The target is a proteinase inhibitor I42 chagasin domain-containing protein from Streptomyces.

Target sequence: MGGSVGEVRVSARDSLVRVRAGDDVVVELPENPSTGYRWEITGIEGLDVTGDDHTPAPPGPAGAELVGAGGTRVLRLRAEKAGEGRLELAYRRPWEAEGENEGEYALRVTVV

Starting nanobody, numbered sequentially along the chain: EVKLVESGGGLVQPGGSLRLSCAASGSITPFAYIGWYRQTPGKQRDLVADIGESGYTVYGDSVKGRFTISRDNTKNTVYLQMNSLKPEDTAVYYCYGNDNVGSQYWGQGTQVTVSS

Computed backbone of the complex, before any changes:
Amino acid sequence: MGGSVGEVRVSARDSLVRVRAGDDVVVELPENPSTGYRWEITGIEGLDVTGDDHTPAPPGPAGAELVGAGGTRVLRLRAEKAGEGRLELAYRRPWEAEGENEGEYALRVTVV
Amino acid sequence: EVKLVESGGGLVQPGGSLRLSCAASGSITPFAYIGWYRQTPGKQRDLVADIGESGYTVYGDSVKGRFTISRDNTKNTVYLQMNSLKPEDTAVYYCYGNDNVGSQYWGQGTQVTVSS
Repeated sequence: MGGSVGEVRVSARDSLVRVRAGDDVVVELPENPSTGYRWEITGIEGLDVTGDDHTPAPPGPAGAELVGAGGTRVLRLRAEKAGEGRLELAYRRPWEAEGENEGEYALRVTVV
Repeated sequence: EVKLVESGGGLVQPGGSLRLSCAASGSITPFAYIGWYRQTPGKQRDLVADIGESGYTVYGDSVKGRFTISRDNTKNTVYLQMNSLKPEDTAVYYCYGNDNVGSQYWGQGTQVTVSS
């Protein structure tokens, strides 16, 4: 467990990662909350959320603001102990949680 | 056990203002986001505003520029300042939160009525 703490970034294409105990896992997913849709945590084990942010889309060409452009949900997770971790998210409007989700994300984390 | 309790609703004339509060009680896991949704009679629920852990705010299109959401972490309370109220803002306003361990919470709702 000595030495520096690492950081591993993942996106929607990543379903499995391997990290050392004490590393951060940074999950970046597209999100447009102005539509009412949010990535909601529906399952988490073996990982602690240490940060949760939304980064707006950058301006378009020539600095123009893109109408309707979404941003990025950024979740920072800490993997403290060796073992298996998991994170499950549903992309949905909170009041429609019993319907079909617009999207789903599942990540398995092997912590060594 | 976490509970969300809304207050501050009532009857107000068009053009008036109200301030809603949503207090979270119990042992608190930090919320990923918390805010308000509203339901107008005969219509689906609608996003009013929410605020994330980092302070990032989101507003529904119909309230942008008129409503302001804010958070007081020392009191575990989220506020909605509603200005320039219109009859179409009449609704039950529900507090909602999603915490960072996978739980979702709805308040019981508070009525806001905008009428002369």

All structures and binding effects described here are computer predictions, not measurements.

## Variant 1: Q104R

Q104R, in CDR3, is predicted to boost binding greatly. Glutamine hydrogen-bonds to the backbone of target I41. The longer, positive arginine instead forms a salt bridge with target E40, packs against R92 and P94, and hydrogen-bonds to the P94 backbone. These gains apparently outweigh the like charge of R92. This variant becomes the template, the design on which further mutations are made.

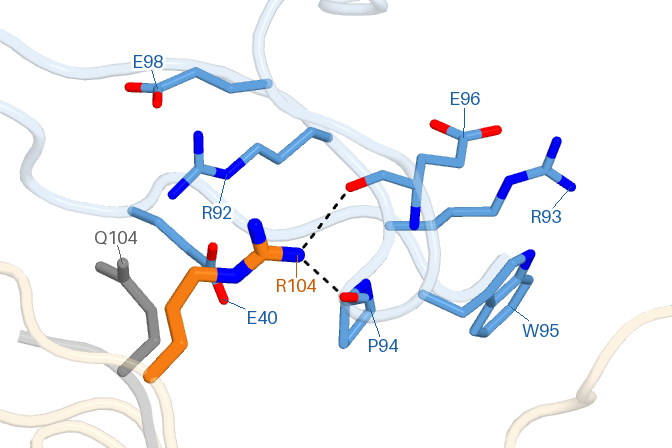
Q104R near target E40, R92 and P94, with the old side chain gray, the new one orange and target residues blue. Dashes in these pictures mark polar contacts in a single prediction; the text goes by what most predictions agree on, which may be fewer bonds.

## Variant 2: Y56N

Y56N, in CDR2, is computed to be highly unfavorable. The tyrosine rests against target H54 and P56, whereas the smaller asparagine packs only against D53. Contacts gained elsewhere do not seem to replace the ring's packing in this pose. The template stays.

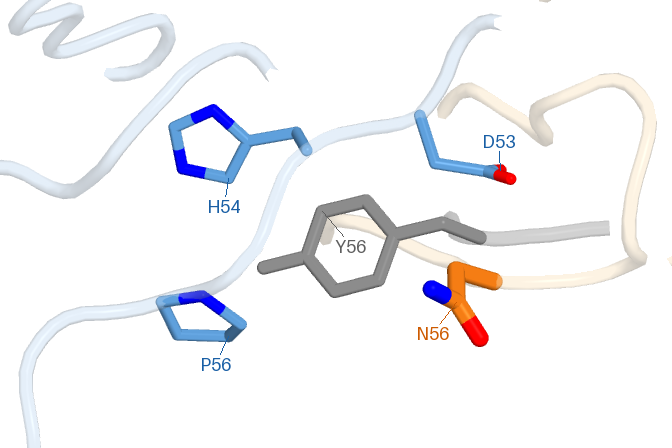
Y56N beside target D53, H54 and P56.

## Variant 3: Y33F, Y56N, R104G

Combining Y33F in CDR1 with Y56N and R104G is predicted to be very harmful. No reliable pose emerges, so new contacts cannot be read. The mutations remove the Y33 hydroxyl that bonds to target E40, the Y56 ring and the whole R104 side chain. None is kept.

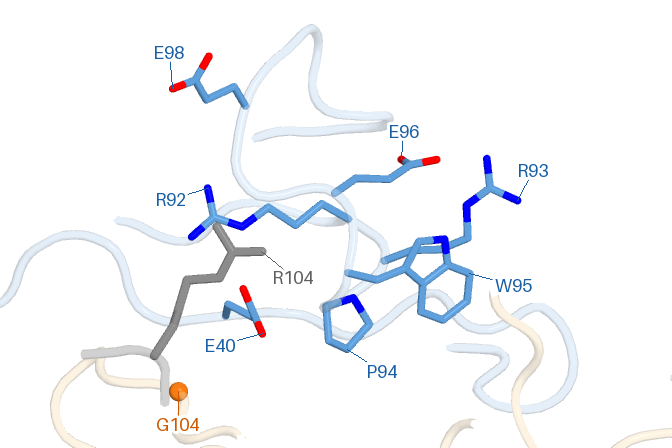
R104G near target E40, R92 and P94.

## Variant 4: S54N, V58Y

The CDR2 pair S54N and V58Y is predicted to diminish binding. Asparagine preserves serine's hydrogen bond to target D53. Tyrosine keeps valine's contact with target P33 and adds packing and a hydrogen bond to H54. Binder Y33 stops packing against target E40, but the contacts do not clearly explain the decline. The pair is dropped.

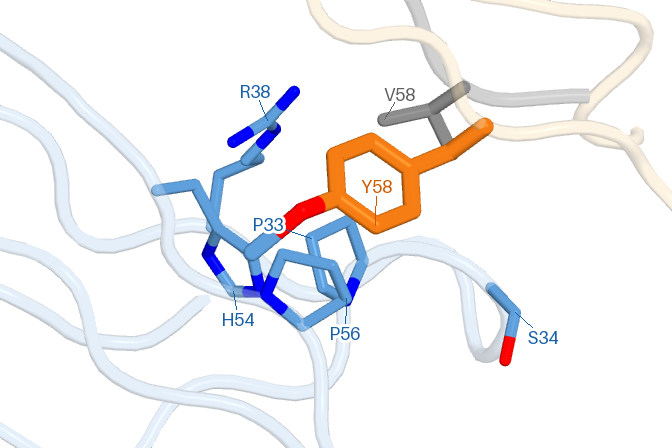
V58Y beside target P33 and H54.

## Variant 5: S54A, G102V, R104M

S54A, G102V and R104M together are computed to be strongly unfavorable and are discarded. Alanine loses the hydrogen bond to target D53, while valine adds CDR3 packing against I41. Methionine still reaches target P94, but lacks arginine's salt bridge and backbone hydrogen bond. Binder Y96 also loses its bond to target E40. Nonpolar packing seems a poor substitute for these polar contacts.

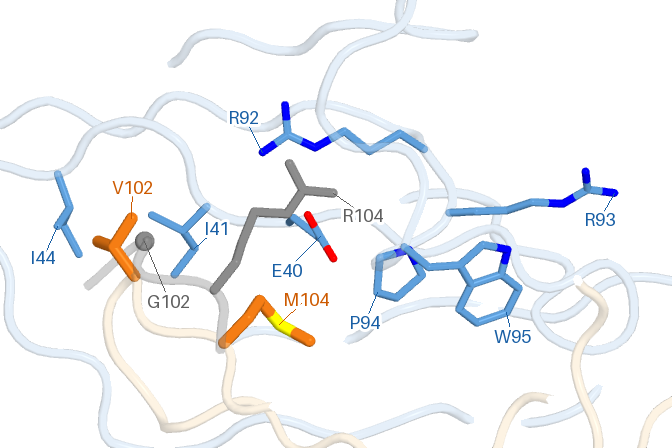
R104M and G102V near target E40, I41 and P94.

## Variant 6: Y33R, V58Y

Y33R with V58Y is predicted to be helpful, giving a new template. The pose shifts. Position 33 leaves target E40 for a salt bridge and backbone hydrogen bond with D52, despite the positive R38 and R73 nearby. Y58 extends valine's contact with target P33 to R38 and H54. The new charge pair plausibly helps, but neither mutation is tested alone.

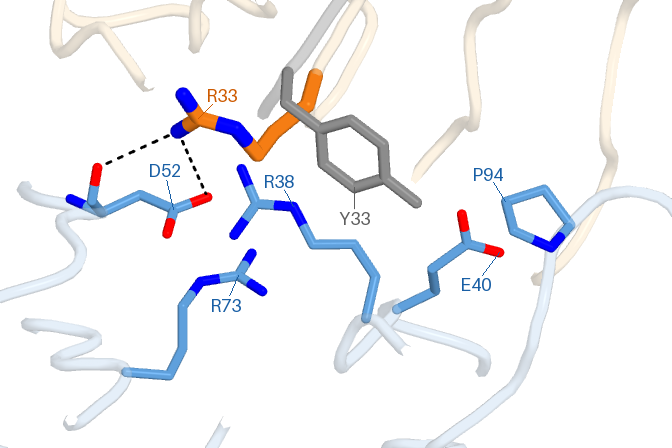
Y33R among target R38, E40, D52 and R73.

## Variant 7: Y56L, Y96F, R104E

The set Y56L, Y96F and R104E is predicted to diminish binding sharply, and no dependable pose is found. Leucine replaces a ring lying along target G51 to D53, and phenylalanine in CDR3 lacks the hydroxyl that bonds to E40. In the template, R104 now pairs with target E98, which would probably repel glutamate. The template is unchanged.

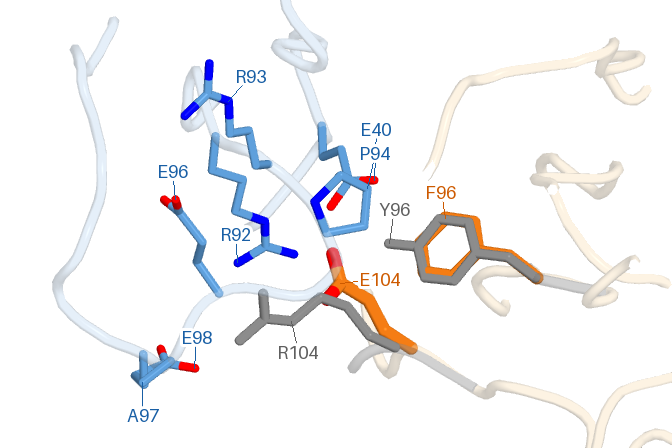
R104E and Y96F near target E40, P94 and E98, with the variant laid onto the template's pose.

## Variant 8: R33L, Y56A, R104P

Together, R33L, Y56A and R104P are predicted to be very harmful. In a shifted pose, leucine touches target D52 but cannot form a salt bridge, alanine only grazes D53 and H54, and proline makes no lasting contact. The losses probably add up, and all are left behind.

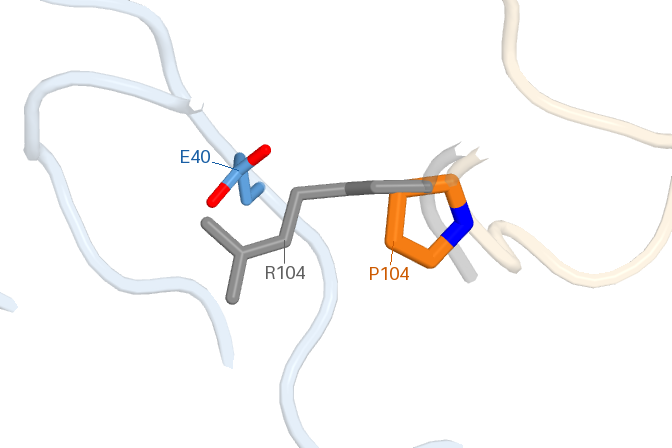
R104P and target E40, with the old binder laid onto the new pose.

## Variant 9: Y56N, N98L

Y56N with N98L is predicted to be harmless but no improvement, so the template stays. N56 trades the ring's broad packing for contact with target D52 and a hydrogen bond to D53. In CDR3, L98 packs against target E40 without asparagine's hydrogen bond. The contrast with variant 2 suggests that the cost of Y56N depends on the pose or accompanying mutations.

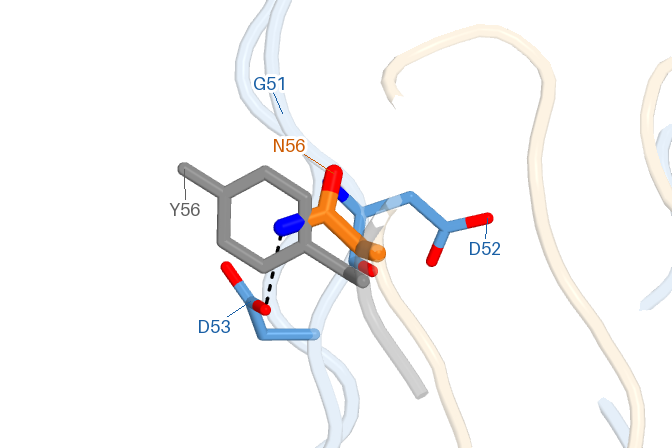
Y56N beside target G51, D52 and D53.

## Variant 10: D50Y, Y58F

D50Y and Y58F, both in CDR2, are computed to be unfavorable and are not retained. Y50 gives up aspartate's salt bridge with target R38 for hydrogen bonds to D52 and R73. F58 leaves target P33 and adds packing against D52 and D53. The broken salt bridge is a plausible cause, though it is not isolated.

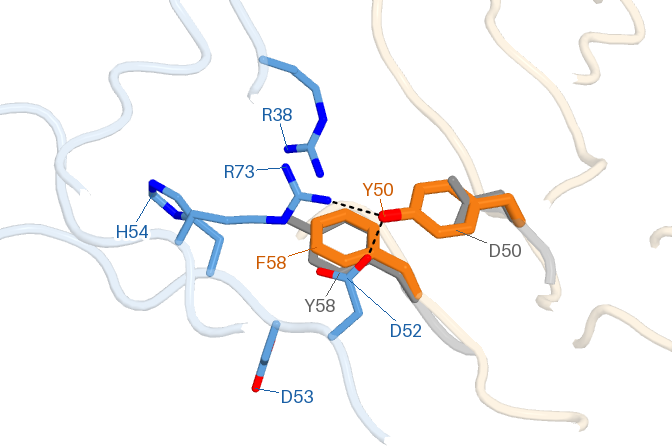
Y58F and D50Y near target R38, D52 and R73, with the old binder laid onto the new pose.

## Variant 11: Y56P, Y96L

Pairing Y56P with Y96L is predicted to diminish binding severely. Proline loses the packing along target G51 to D53. Leucine retains target P94 but no longer engages E40, and the pose moves. Both tyrosines, which may help seat the nanobody, remain in the template.

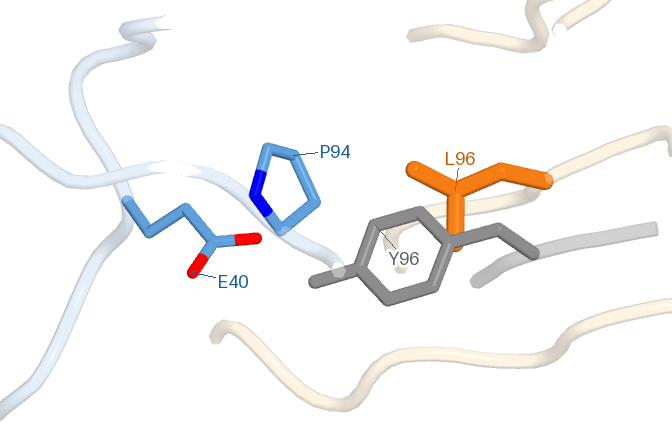
Y96L beside target E40 and P94.

## Variant 12: S54N

Alone, S54N is computed to be neutral and is not adopted. Its hydrogen bond simply moves from the backbone of target T50 to that of V49, apparently an even exchange.

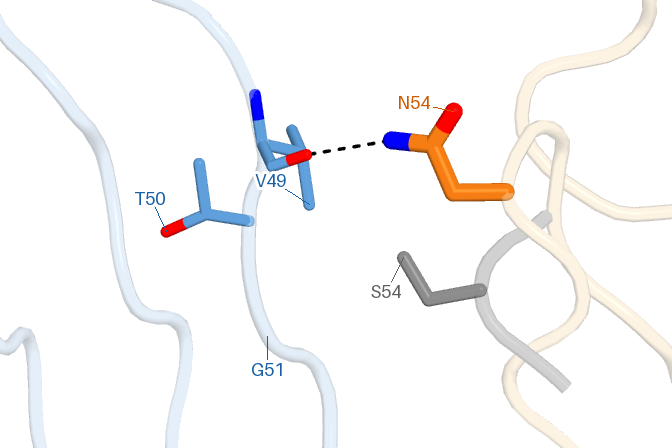
S54N beside target V49, T50 and G51.

## Variant 13: A32F, S54N, N100H

A32F, S54N and N100H jointly are predicted to boost binding and become the template. In CDR1, alanine hardly reaches the target, whereas phenylalanine packs against I41, V49, L75 and D52. N54 bonds to the target V49 backbone and rests on T50. In CDR3, H100 keeps target I44 but loses I41. Covering a largely hydrophobic patch with F32 is the likeliest benefit, although it is not tested separately.

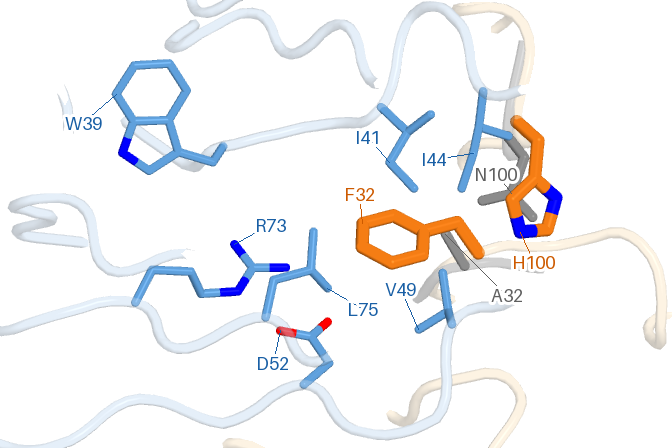
N100H and A32F near target I41, I44, V49 and L75.

## Variant 14: N54S, Y56F, Y58V

N54S, Y56F and Y58V are predicted to be harmful as a group. Serine loses the bond to target V49, phenylalanine keeps D52 and D53 but not G51, and valine only brushes R38, where tyrosine spanned P33, R38 and H54. Thinner CDR2 packing probably accounts for the decline. The template stands.

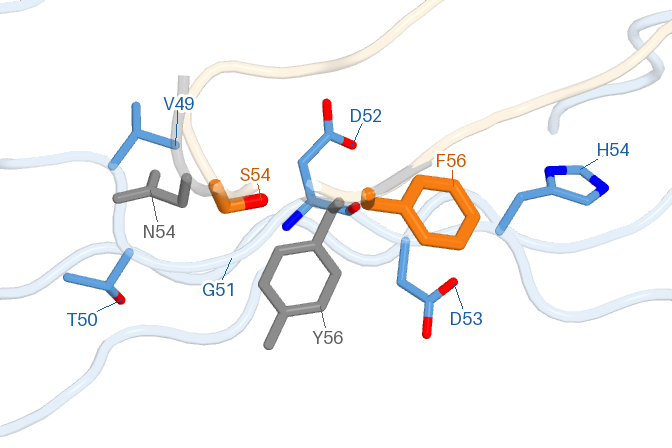
Y56F and N54S along target V49 to H54.

## Variant 15: D99W, R104Y

The CDR3 pair D99W and R104Y is computed to be very unfavorable and is set aside. Tryptophan finds no stable contact, where aspartate only skimmed target I41. Tyrosine packs against target E40, R92 and A97 and bonds to R92, but forfeits the E98 salt bridge and the backbone bonds to P94 and E96. Binder G102 also loses its backbone bonds to the target. Bulk alone seems insufficient here.

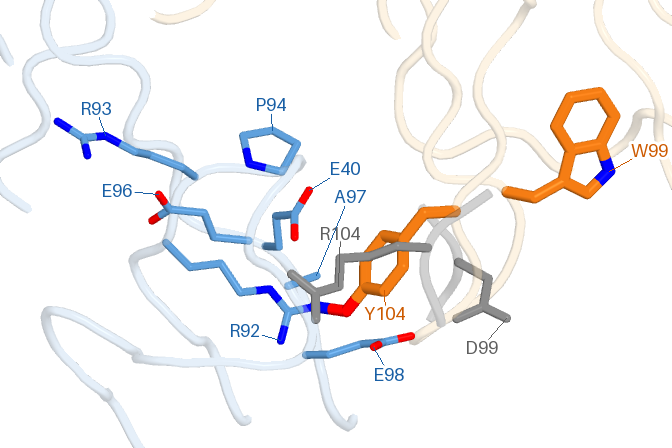
R104Y and D99W near target E40, R92 and E98.

## Variant 16: R104G

By itself, R104G is predicted to be very harmful, so arginine stays. Glycine gives up the contacts with target R92, P94, E96 and E98, and binder N98 and N54 lose hydrogen bonds as well. This isolated change suggests that R104 steadies the wider interface.

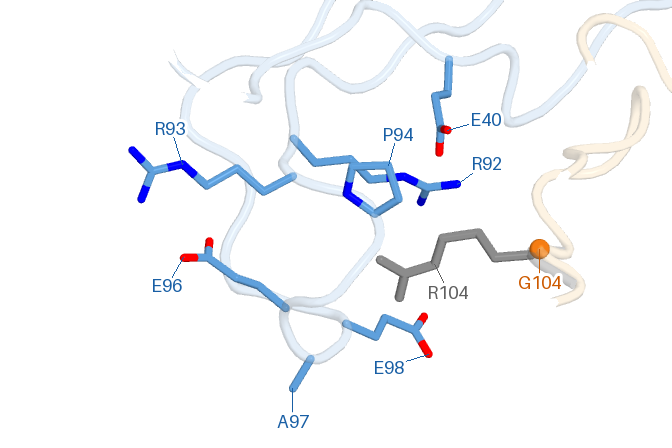
R104G beside target R92, P94, E96 and E98.

## Variant 17: F32Y, R33F, R104D

F32Y, R33F and R104D are predicted to diminish binding greatly, with no trustworthy pose. Judging from the template, they bring a hydroxyl to a mostly hydrophobic patch, remove the salt bridge with target D52 and put a negative charge near E98. None is carried forward.

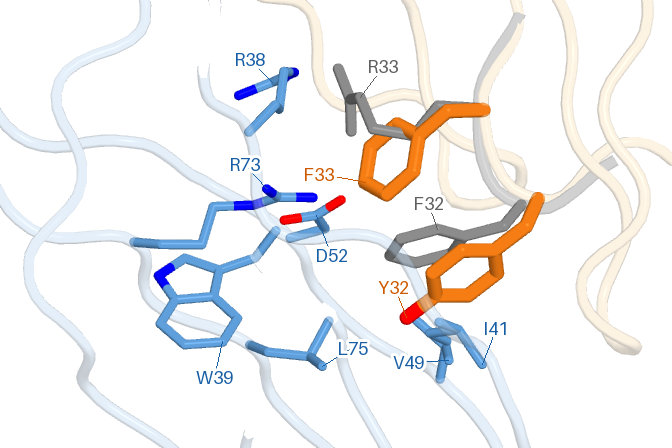
F32Y and R33F near target I41, V49, D52 and L75, with the variant laid onto the template's pose.

## The final design

Variant 13 is the best overall, carrying A32F, Y33R, S54N, V58Y, N100H and Q104R. It is predicted to bind far better than the starting nanobody, with a confidently modelled interface.

Final sequence: EVKLVESGGGLVQPGGSLRLSCAASGSITPFFRIGWYRQTPGKQRDLVADIGENGYTYYGDSVKGRFTISRDNTKNTVYLQMNSLKPEDTAVYYCYGNDHVGSRYWGQGTQVTVSS

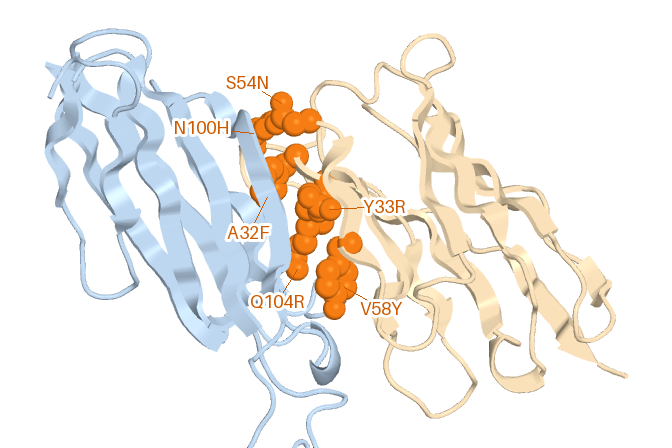
The final complex, with the target pale blue, the binder pale orange and side chains that differ from the start as orange spheres.

## What the target wants

The predictions most clearly favor arginine at binder position 104, where it bonds to the backbone of the target's R92 to E98 region and reaches an acidic partner. Every variant that replaces it fares much worse. Framework Y37, R45 and W106 pack alongside, against target P94 or W95.

Along the target's strands, the predictions favor complementary charges, with binder R33 facing D52 and binder D50 facing R38. They also favor phenylalanine at 32 over the target's I41, V49 and L75, tyrosines at 56 and 58 for broad packing, and tyrosine at 96 to bond with target E40. These preferences rest mostly on combined mutations and are less certain. Position 54 accepts serine or asparagine in the later pose.

The changes to avoid are those that break these salt bridges, put acidic or uncharged residues at 104, or replace the interface tyrosines with small nonpolar side chains.